Reading a Nanobody Interface on a TNase-like Protein

A tyrosine at the edge of a strand is the most distinctive residue of this site, offering a binder both an aromatic ring and a stretch of backbone. It belongs to our target, a TNase-like domain-containing protein from a candidate division Zixibacteria bacterium, and the binder is a nanobody. Every structure and effect described here comes from a prediction model, and none is measured.

Target sequence: MEKTFENVALVLDAQTFVADTDYGVIRLDKVMRPEHYNLDDGKLKRKLCKLIEGRKVEVNTIDTDRIGRRIAHVTVDGMSVNEIMRREIIRLYGCDNQKVIDN

Starting nanobody: EVQLVESGGGLVQPGGSLRLSCVGSGRTSDILLTGWYRQAPGQEPEFLARILIDGRIGYADSVKGRFTISRDLAKSTVYLQMDYLKPEDTAVYYCNAHIDSISDFAWGQGTQVTVSS

The predicted pose of the binder on its target:
């Protein structure tokens, strides 16, 4: 596991962003997307953008998937981005996550 | 949907050059980034270069100075200019793109580059 400091270039979705320091794709560990078929990712993506886009974040890489995406715990201003996003997902979709799939 | 097709691979002598093309079709306005990777047999894919929707570019250290990514937005095409090619550049080259509407990557089929005397 390695801690790095990354400049966030672009948030790609509610779990994933690209750094401009090492150009890699970084995925937030333990942040599960609302159902893949649901178009409501926009609210979560905007939340992540407000937290990290254009900022320097601390990235603690805990795994790498087979196409080279880093799976990480990410911190900004001493706050866990992973926990903030997980809490937001639970607030908006936690108990209702399965209901959104059916639409 | 977005489909990507690579072209421009082939056989080239050491020290030579090739230009690869990644042509996108479909809802190409959904693309947030396009990247180039390569994979030799039995190895994991290696990142080479990427260009973001706003035009910012990044390169892997292994190819910086030899490879150049560029794009033509009117043609929905991203290019990889490869100069000073070496035998170790031999691989299948892939482009991919992150598609906003599906929150995932799409990949091309790949194009073979062989650098051999």
């Amino acid at each position: 596991m390695e801690k790095t400091f990354e400049n966030v270039a672009l948030v790609l979705d509610a779990q994933t962003f690209v750094a401009d320091t090492d150009y890699g794709v970084i995925r937030l560990d333990k942040v599960m997307r609302p159902e893949h078929y649901n178009l409501d990712d926009g609210k979560l993506k905007r939340k992540l953008c407000k937290l990290i886009e254009g900022r320097k974040v601390e990235v603690n890489t805990i795994d790498t998937d087979r196409i080279g995406r880093r799976i990480a715990h990410v911190t900004v201003d001493g706050m866990s981005v992973n926990e903030i996003m997980r809490r937001e997902i639970i607030r908006l979709y936690g108990c209702d996550n399965q209901k959104v799939i059916d639409n | 949907e977005v489909q990507l097709v690579e072209s421009g691979g082939g056989l080239v002598q050491p020290g030579g050059s090739l230009r690869l093309s990644c042509v996108g079709s479909g809802r190409t306005s959904d693309i947030l980034l396009t990247g180039w990777y390569r994979q030799a047999p039995g190895q994991e894919p290696e990142f080479l270069a990427r260009i973001l929707i706003d035009g910012r570019i990044g390169y892997a250290d292994s190819v910086k100075g030899r490879f150049t990514i560029s794009r033509d937005l009117a043609k929905s095409t991203v290019y990889l200019q490869m100069d000073y090619l070496k035998p170790e550049d031999t691989a299948v080259y892939y482009c991919n793109a992150h598609i906003d509407s599906i929150s995932d990557f799409a990949w091309g089929q790949g194009t073979q580059v062989t650098v051999s005397s």

Numbering runs sequentially along each chain, without an antibody scheme. At the start, the binder's Phe47 and Arg50 lie against that tyrosine, the target's Tyr23. The binder's Leu32, Leu33 and His98 surround the target's Leu12, and its Asp100 forms a salt bridge with the target's Lys45. Each mutant is compared with the working design, meaning the best so far.

1. The mutant Y59W, D100S, F105K is predicted to bind far worse. In the binder's CDR3, Ser100 gives up the salt bridge to the target's Lys45, and Lys105 finds no steady partner where phenylalanine rested on the target's Val25. Trp59 in CDR2 makes no lasting contact, and the nanobody shifts. A charged lysine is plausibly a poor substitute on a hydrophobic surface, though the edits cannot be separated.

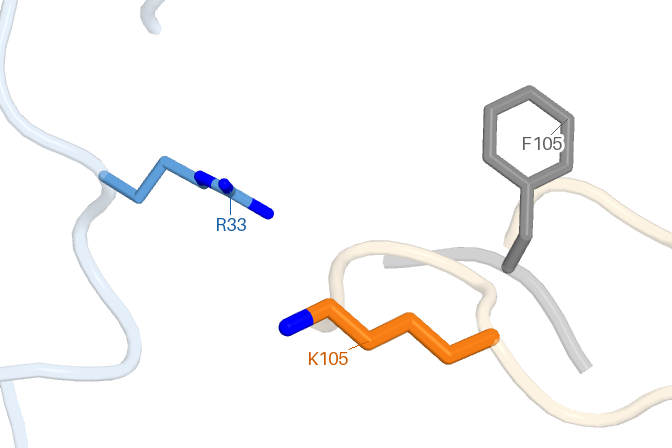
F105K near the target's Arg33, with the old binder laid onto the new pose; the old side chain is gray, the new one orange and the target blue. Each close-up shows one of several predicted models, with close polar atoms joined by dashes; some don't hold up in repeat predictions, and the text doesn't count them.

2. Together, L33V, Y59M and D100S are predicted to be neutral, so the starting design stays. The binder's Val33 in CDR1 covers the target's Leu12 as leucine did, while Met59 loses only a glancing contact. The salt bridge to the target's Lys45 disappears again, which suggests that it contributes little here, as is common for charge pairs exposed to water.

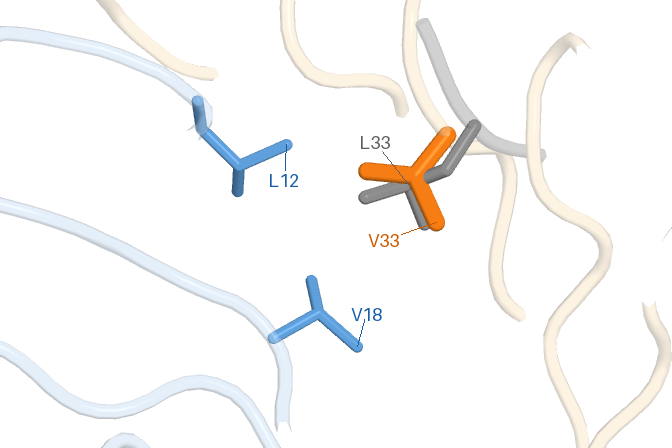
L33V beside the target's Leu12 and Val18.

3. For L52V, Y59T and F105Q, the predicted effect is strongly negative. The model cannot place this mutant reliably, so we can reason only from the old contacts. The binder's Leu52 and Phe105 cover the target's Leu10 and Val25, and a shorter valine and a polar glutamine probably cover them less well.

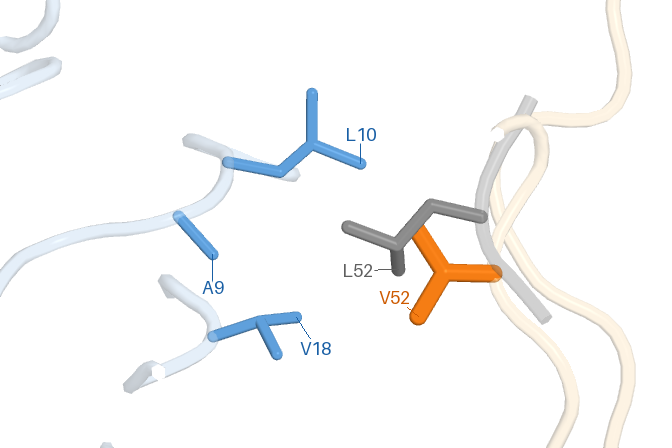
L52V with the target's Ala9, Leu10 and Val18.

4. The pair L32V and S103F is predicted to impair binding severely. No dependable complex emerges. In the working design, the binder's Ser103 sits against the target's Asp13 and hydrogen bonds to its Arg33 and Asp41. A bulky phenyl ring may not suit that polar corner, and shortening the binder's Leu32 may also weaken the contact with the target's Leu12.

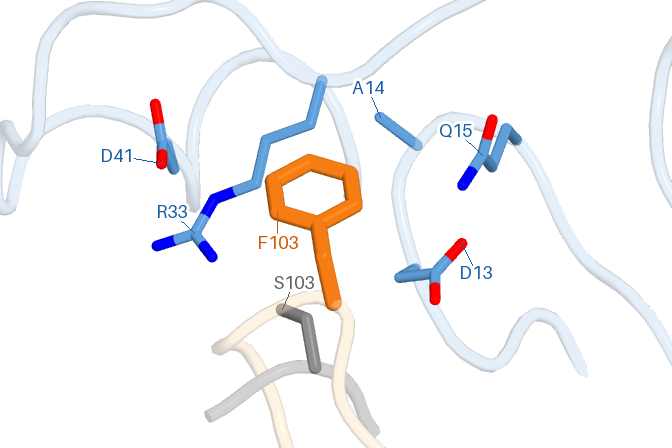
S103F among the target's Asp13, Gln15, Arg33 and Asp41.

5. With L32Q, R50N and F105L, the nanobody is predicted to bind better, and this mutant becomes the working design. The binder's Gln32 still lies on the target's Leu12. Arg50 in CDR2 bonded to the backbone of the target's Ala19, whereas the shorter Asn50 bonds to that of Tyr23. The binder's Leu105 meets the target's Arg69 in place of Val25, and as the nanobody shifts, its framework residues Tyr37 and Pro45 settle on the target's Ile67. The gain may come from this new seating as a whole.

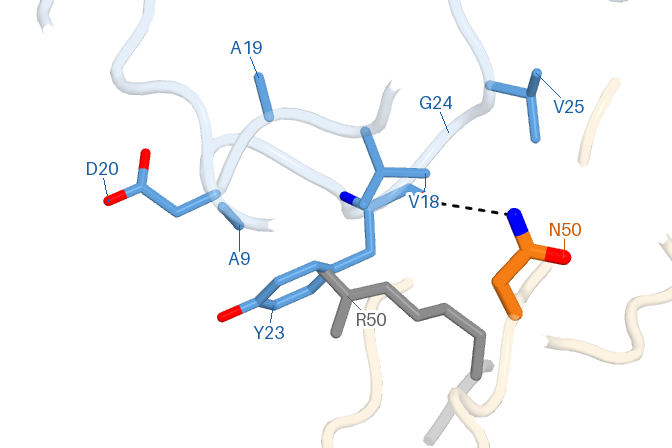
R50N with the target's Ala19, Tyr23 and their neighbors.

6. The mutant L33I, G58S, Y59F is much less likely to bind, by the model. Its position on the target is unresolved. In the working design, the binder's Leu33 spans the target's Leu12 and Val25, while Gly58 and Tyr59 graze the target's Asp22. Adding a side chain at the glycine could crowd the target or strain CDR2, but the contacts do not identify a cause.

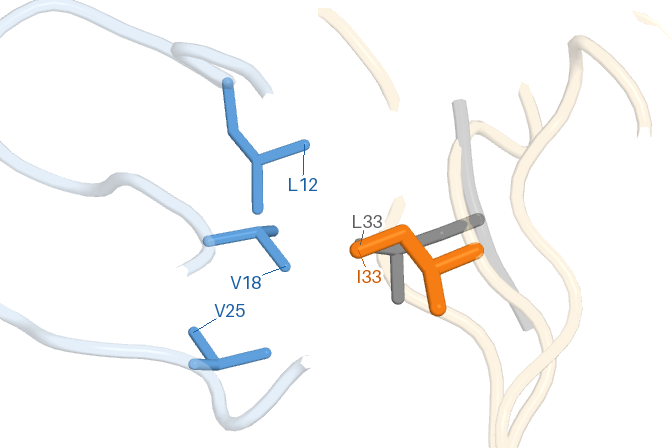
L33I with the target's Leu12, Val18 and Val25.

7. Combining G58I, S103Y and L105Y is predicted to be highly deleterious. All three edits add bulk, and the model finds no convincing arrangement. The binder's Gly58 and Ser103 only skim the target, near Asp22 and Asp13 respectively, while Leu105 rests on the target's Arg69. Both small residues have now been enlarged in two unfavorable mutants, hinting at limited room.

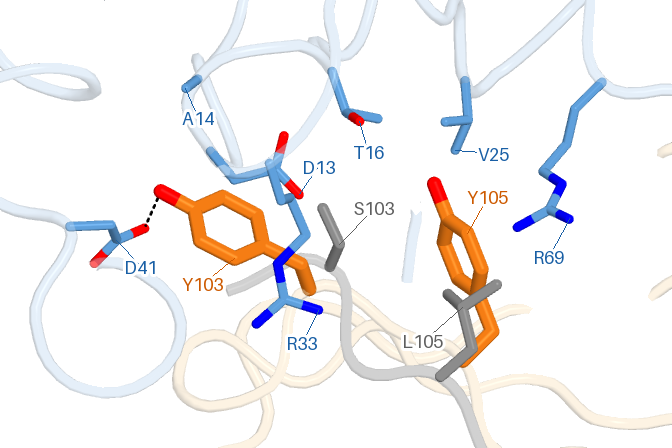
S103Y and L105Y with target residues including Asp13, Asp41 and Arg69.

8. The pair H98W and L105Y is predicted to improve binding, and both edits pass into the working design. The binder's Trp98 trades histidine's hydrogen bond to the target's Asp13 for packing across both Leu12 and Asp13. Tyr105 keeps the contact with the target's Arg69 and extends to Ile67. Broad rings seem to suit these surfaces, and L105Y alone is unlikely to explain mutant 7. The binder's Tyr59 also gains a backbone-to-backbone hydrogen bond with the target's Asp22, although contacts with the target's Leu10 and Val25 are lost elsewhere.

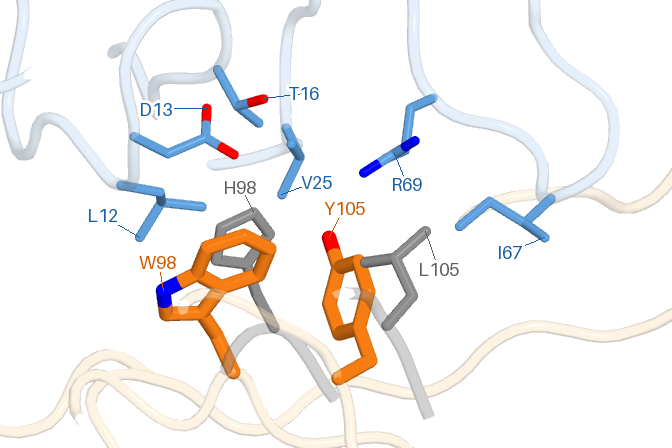
H98W and L105Y with the target's Leu12, Asp13, Ile67 and Arg69.

9. For L52Q, R56N and D100S, the predicted effect is large and negative. The model settles on no clear complex. In the working design, the binder's Leu52 and Arg56 both lean on the target's Tyr23, and Arg56 also reaches Ala9. Two polar amides probably offer that ring less nonpolar surface. Since D100S was tolerated in mutant 2, suspicion falls on CDR2, though the background has changed since then.

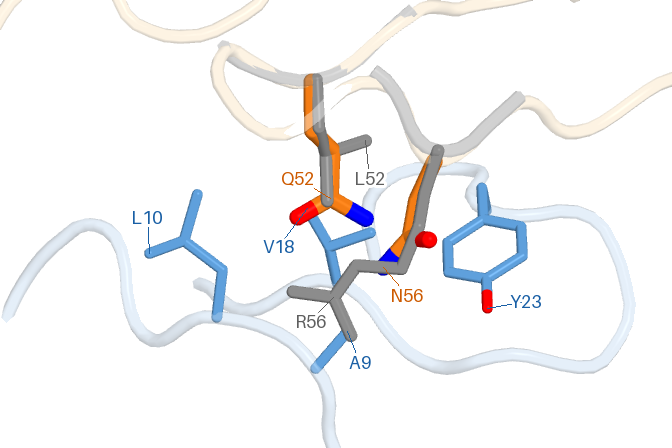
L52Q and R56N near the target's Ala9 and Tyr23, with the mutant laid onto the earlier design's pose.

10. The mutant L52W, R56W is predicted to bind much worse. The same two binder positions now offer ample nonpolar surface, yet no trustworthy placement results. Two rigid indoles may be too large for the space beside the target's Ala9 and Tyr23, so shape appears to matter as well as hydrophobicity.

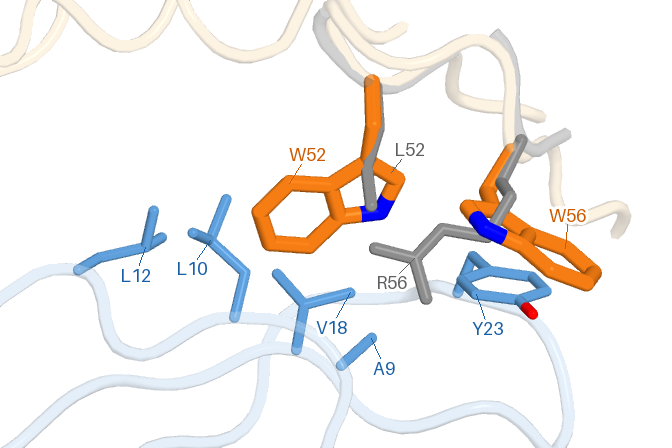
L52W and R56W near the target's Ala9, Leu10 and Tyr23, with the mutant laid onto the earlier design's pose.

11. Together, N50Y, I57N and Y59V are predicted to impair binding greatly. The new contacts are unknown because the placement is uncertain. In the working design, the binder's Asn50 and Tyr59 bond to the backbone of the target's Tyr23 and Asp22, while Ile57 hardly participates. A large ring at binder position 50 may prevent the close approach these bonds need.

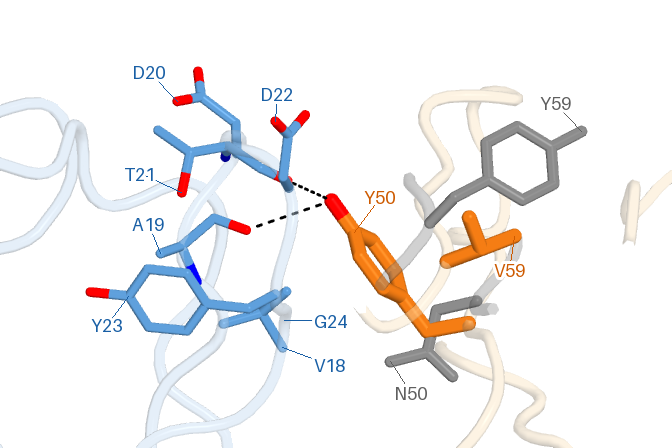
N50Y and Y59V alongside the target's segment from Val18 to Gly24.

12. The pair N50R and W98Y is predicted to be strongly deleterious. The restored binder Arg50 returns to the backbone of the target's Ala19 and touches Val18. The nanobody shifts, pulling its Leu52 and Arg56 off the target's Tyr23. The binder's Tyr98 keeps the target's Leu12 but exchanges packing on Asp13 for a hydrogen bond. The new bonds apparently do not repay the lost packing.

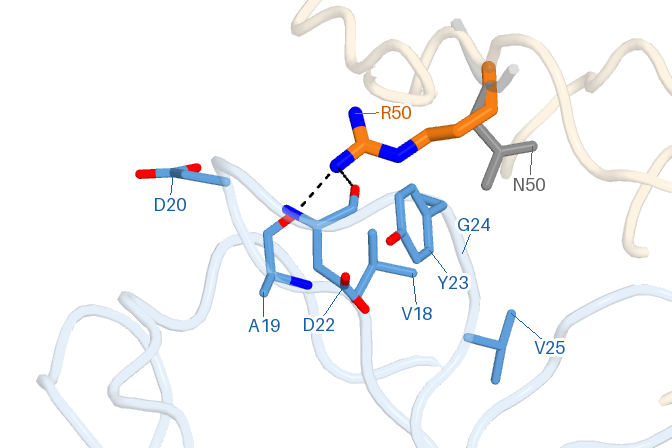
N50R with the target's Val18, Ala19 and Tyr23.

13. With L52V, R56T and Y59V, the nanobody is far less likely to bind, by the model. The binder's Val52 only brushes the target's Tyr23, and Thr56 keeps that ring but no longer reaches Ala9. Val59 loses the backbone bond to the target's Asp22, a reminder that a side chain can influence where its own backbone sits. These short, branched residues probably leave CDR2 too loosely fitted.

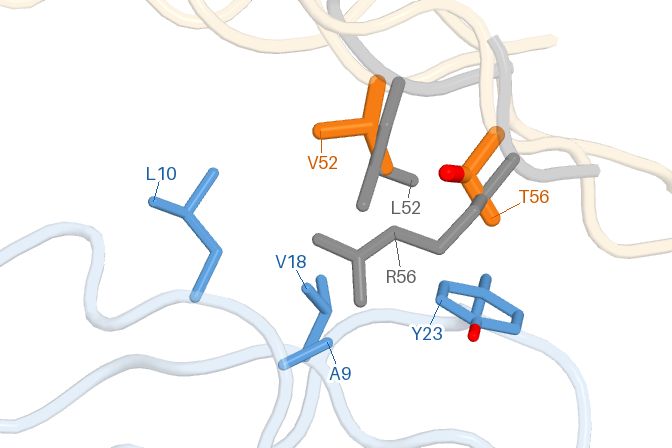
L52V and R56T with the target's Ala9, Leu10 and Tyr23.

14. The mutant L52P, I57F is predicted to bind worse, though the drop is smaller than in mutant 13. The binder's Pro52 still lies against the target's Tyr23, and Phe57 stays as peripheral as isoleucine was. Some packing is gained elsewhere, while the binder's Pro45 leaves the target's Arg66. The contacts do not clearly explain this result, though proline may constrain CDR2.

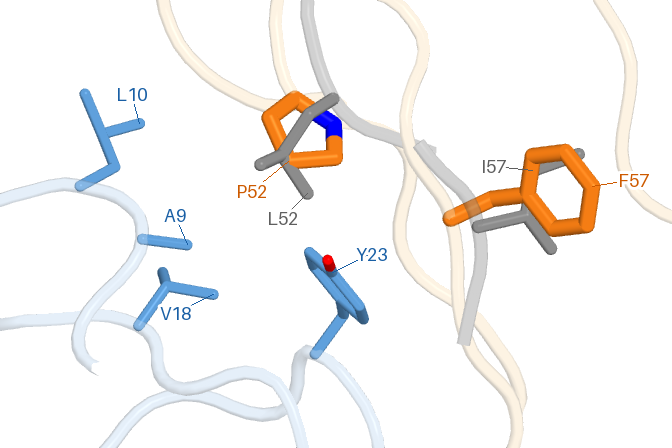
L52P and I57F with the target's Ala9, Leu10, Val18 and Tyr23.

15. For N50Q, L52A and Y105F, the predicted effect is sharply negative. The binder's Gln50, one carbon longer than asparagine, touches the target's Tyr23 but loses the bond to its backbone, and Ala52 falls short of the ring. Without a hydroxyl, the binder's Phe105 moves from the target's Ile67 and Arg69 to Val25. The backbone bond to the target's Asp22 also goes, so modest chemical changes seem to unsettle both ends of the interface.

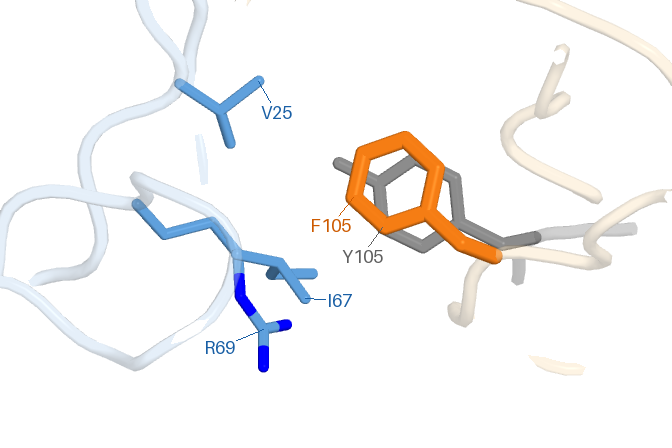
Y105F with the target's Val25, Ile67 and Arg69.

16. The mutant N50R, W98Y, Y105F is predicted to impair binding markedly. This time the binder's Arg50 keeps the bond to the target's Tyr23 backbone, and Tyr98 covers the target's Leu12 and Asp13, so those contacts alone are evidently insufficient. The binder's Phe105 makes only faint contact, and its framework loses packing on the target's Asp22, Gly24 and Ile67. Because mutant 12 fares badly with Tyr105 intact, we cannot pin the loss on the missing hydroxyl.

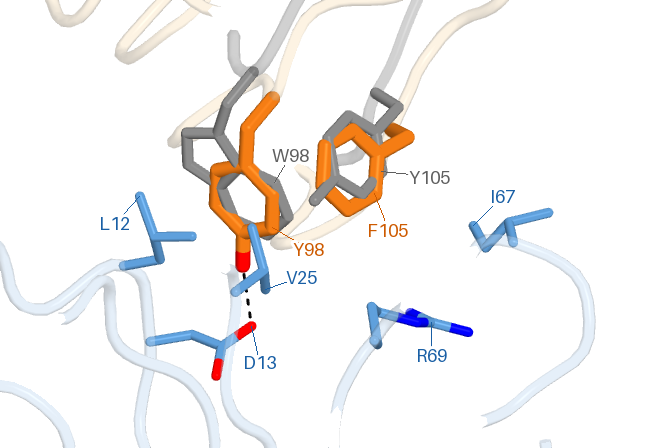
W98Y and Y105F with the target's Leu12, Asp13, Ile67 and Arg69.

The best design overall is mutant 8, which differs from the start by L32Q, R50N, H98W and F105Y. It is predicted to bind far better than the starting nanobody, and the model is confident in its interface.

Final sequence: EVQLVESGGGLVQPGGSLRLSCVGSGRTSDIQLTGWYRQAPGQEPEFLANILIDGRIGYADSVKGRFTISRDLAKSTVYLQMDYLKPEDTAVYYCNAWIDSISDYAWGQGTQVTVSS

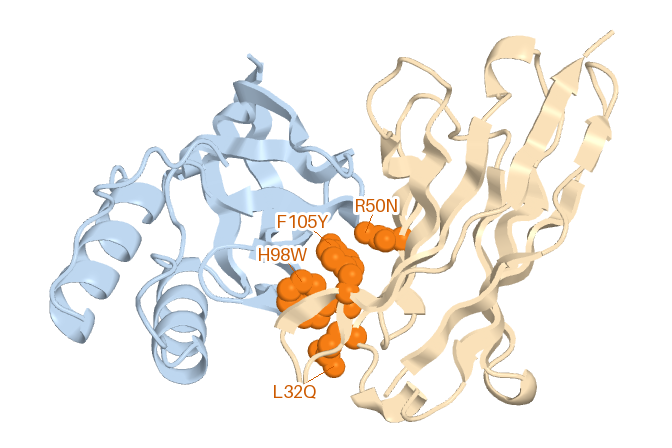
The whole final complex, with the target pale blue, the binder pale orange and the side chains that differ from the start as orange spheres.

The predictions favor a binder that covers three patches. Around the target's Asp22 and Tyr23, they favor a short hydrogen-bonding asparagine at binder position 50, leucine at 52 and a long arginine at 56 against the ring, and Tyr59 placed for a backbone bond. Over the target's Leu12 and Asp13, they favor a broad tryptophan at binder position 98, supported by Leu33. At the target's Ile67 and Arg69, they favor tyrosine at binder position 105, with framework Tyr37, Pro45 and Trp107 gathered around Ile67. The binder's Asp100 keeps its salt bridge, although it looks dispensable in the starting design.

The predictions disfavor mutants that lengthen the binder's Asn50, replace Leu52 or Arg56 with shorter, polar or much bulkier residues, enlarge Gly58 or Ser103, or put lysine or glutamine at position 105. Since every mutant carries several edits, these preferences are inferences from combinations.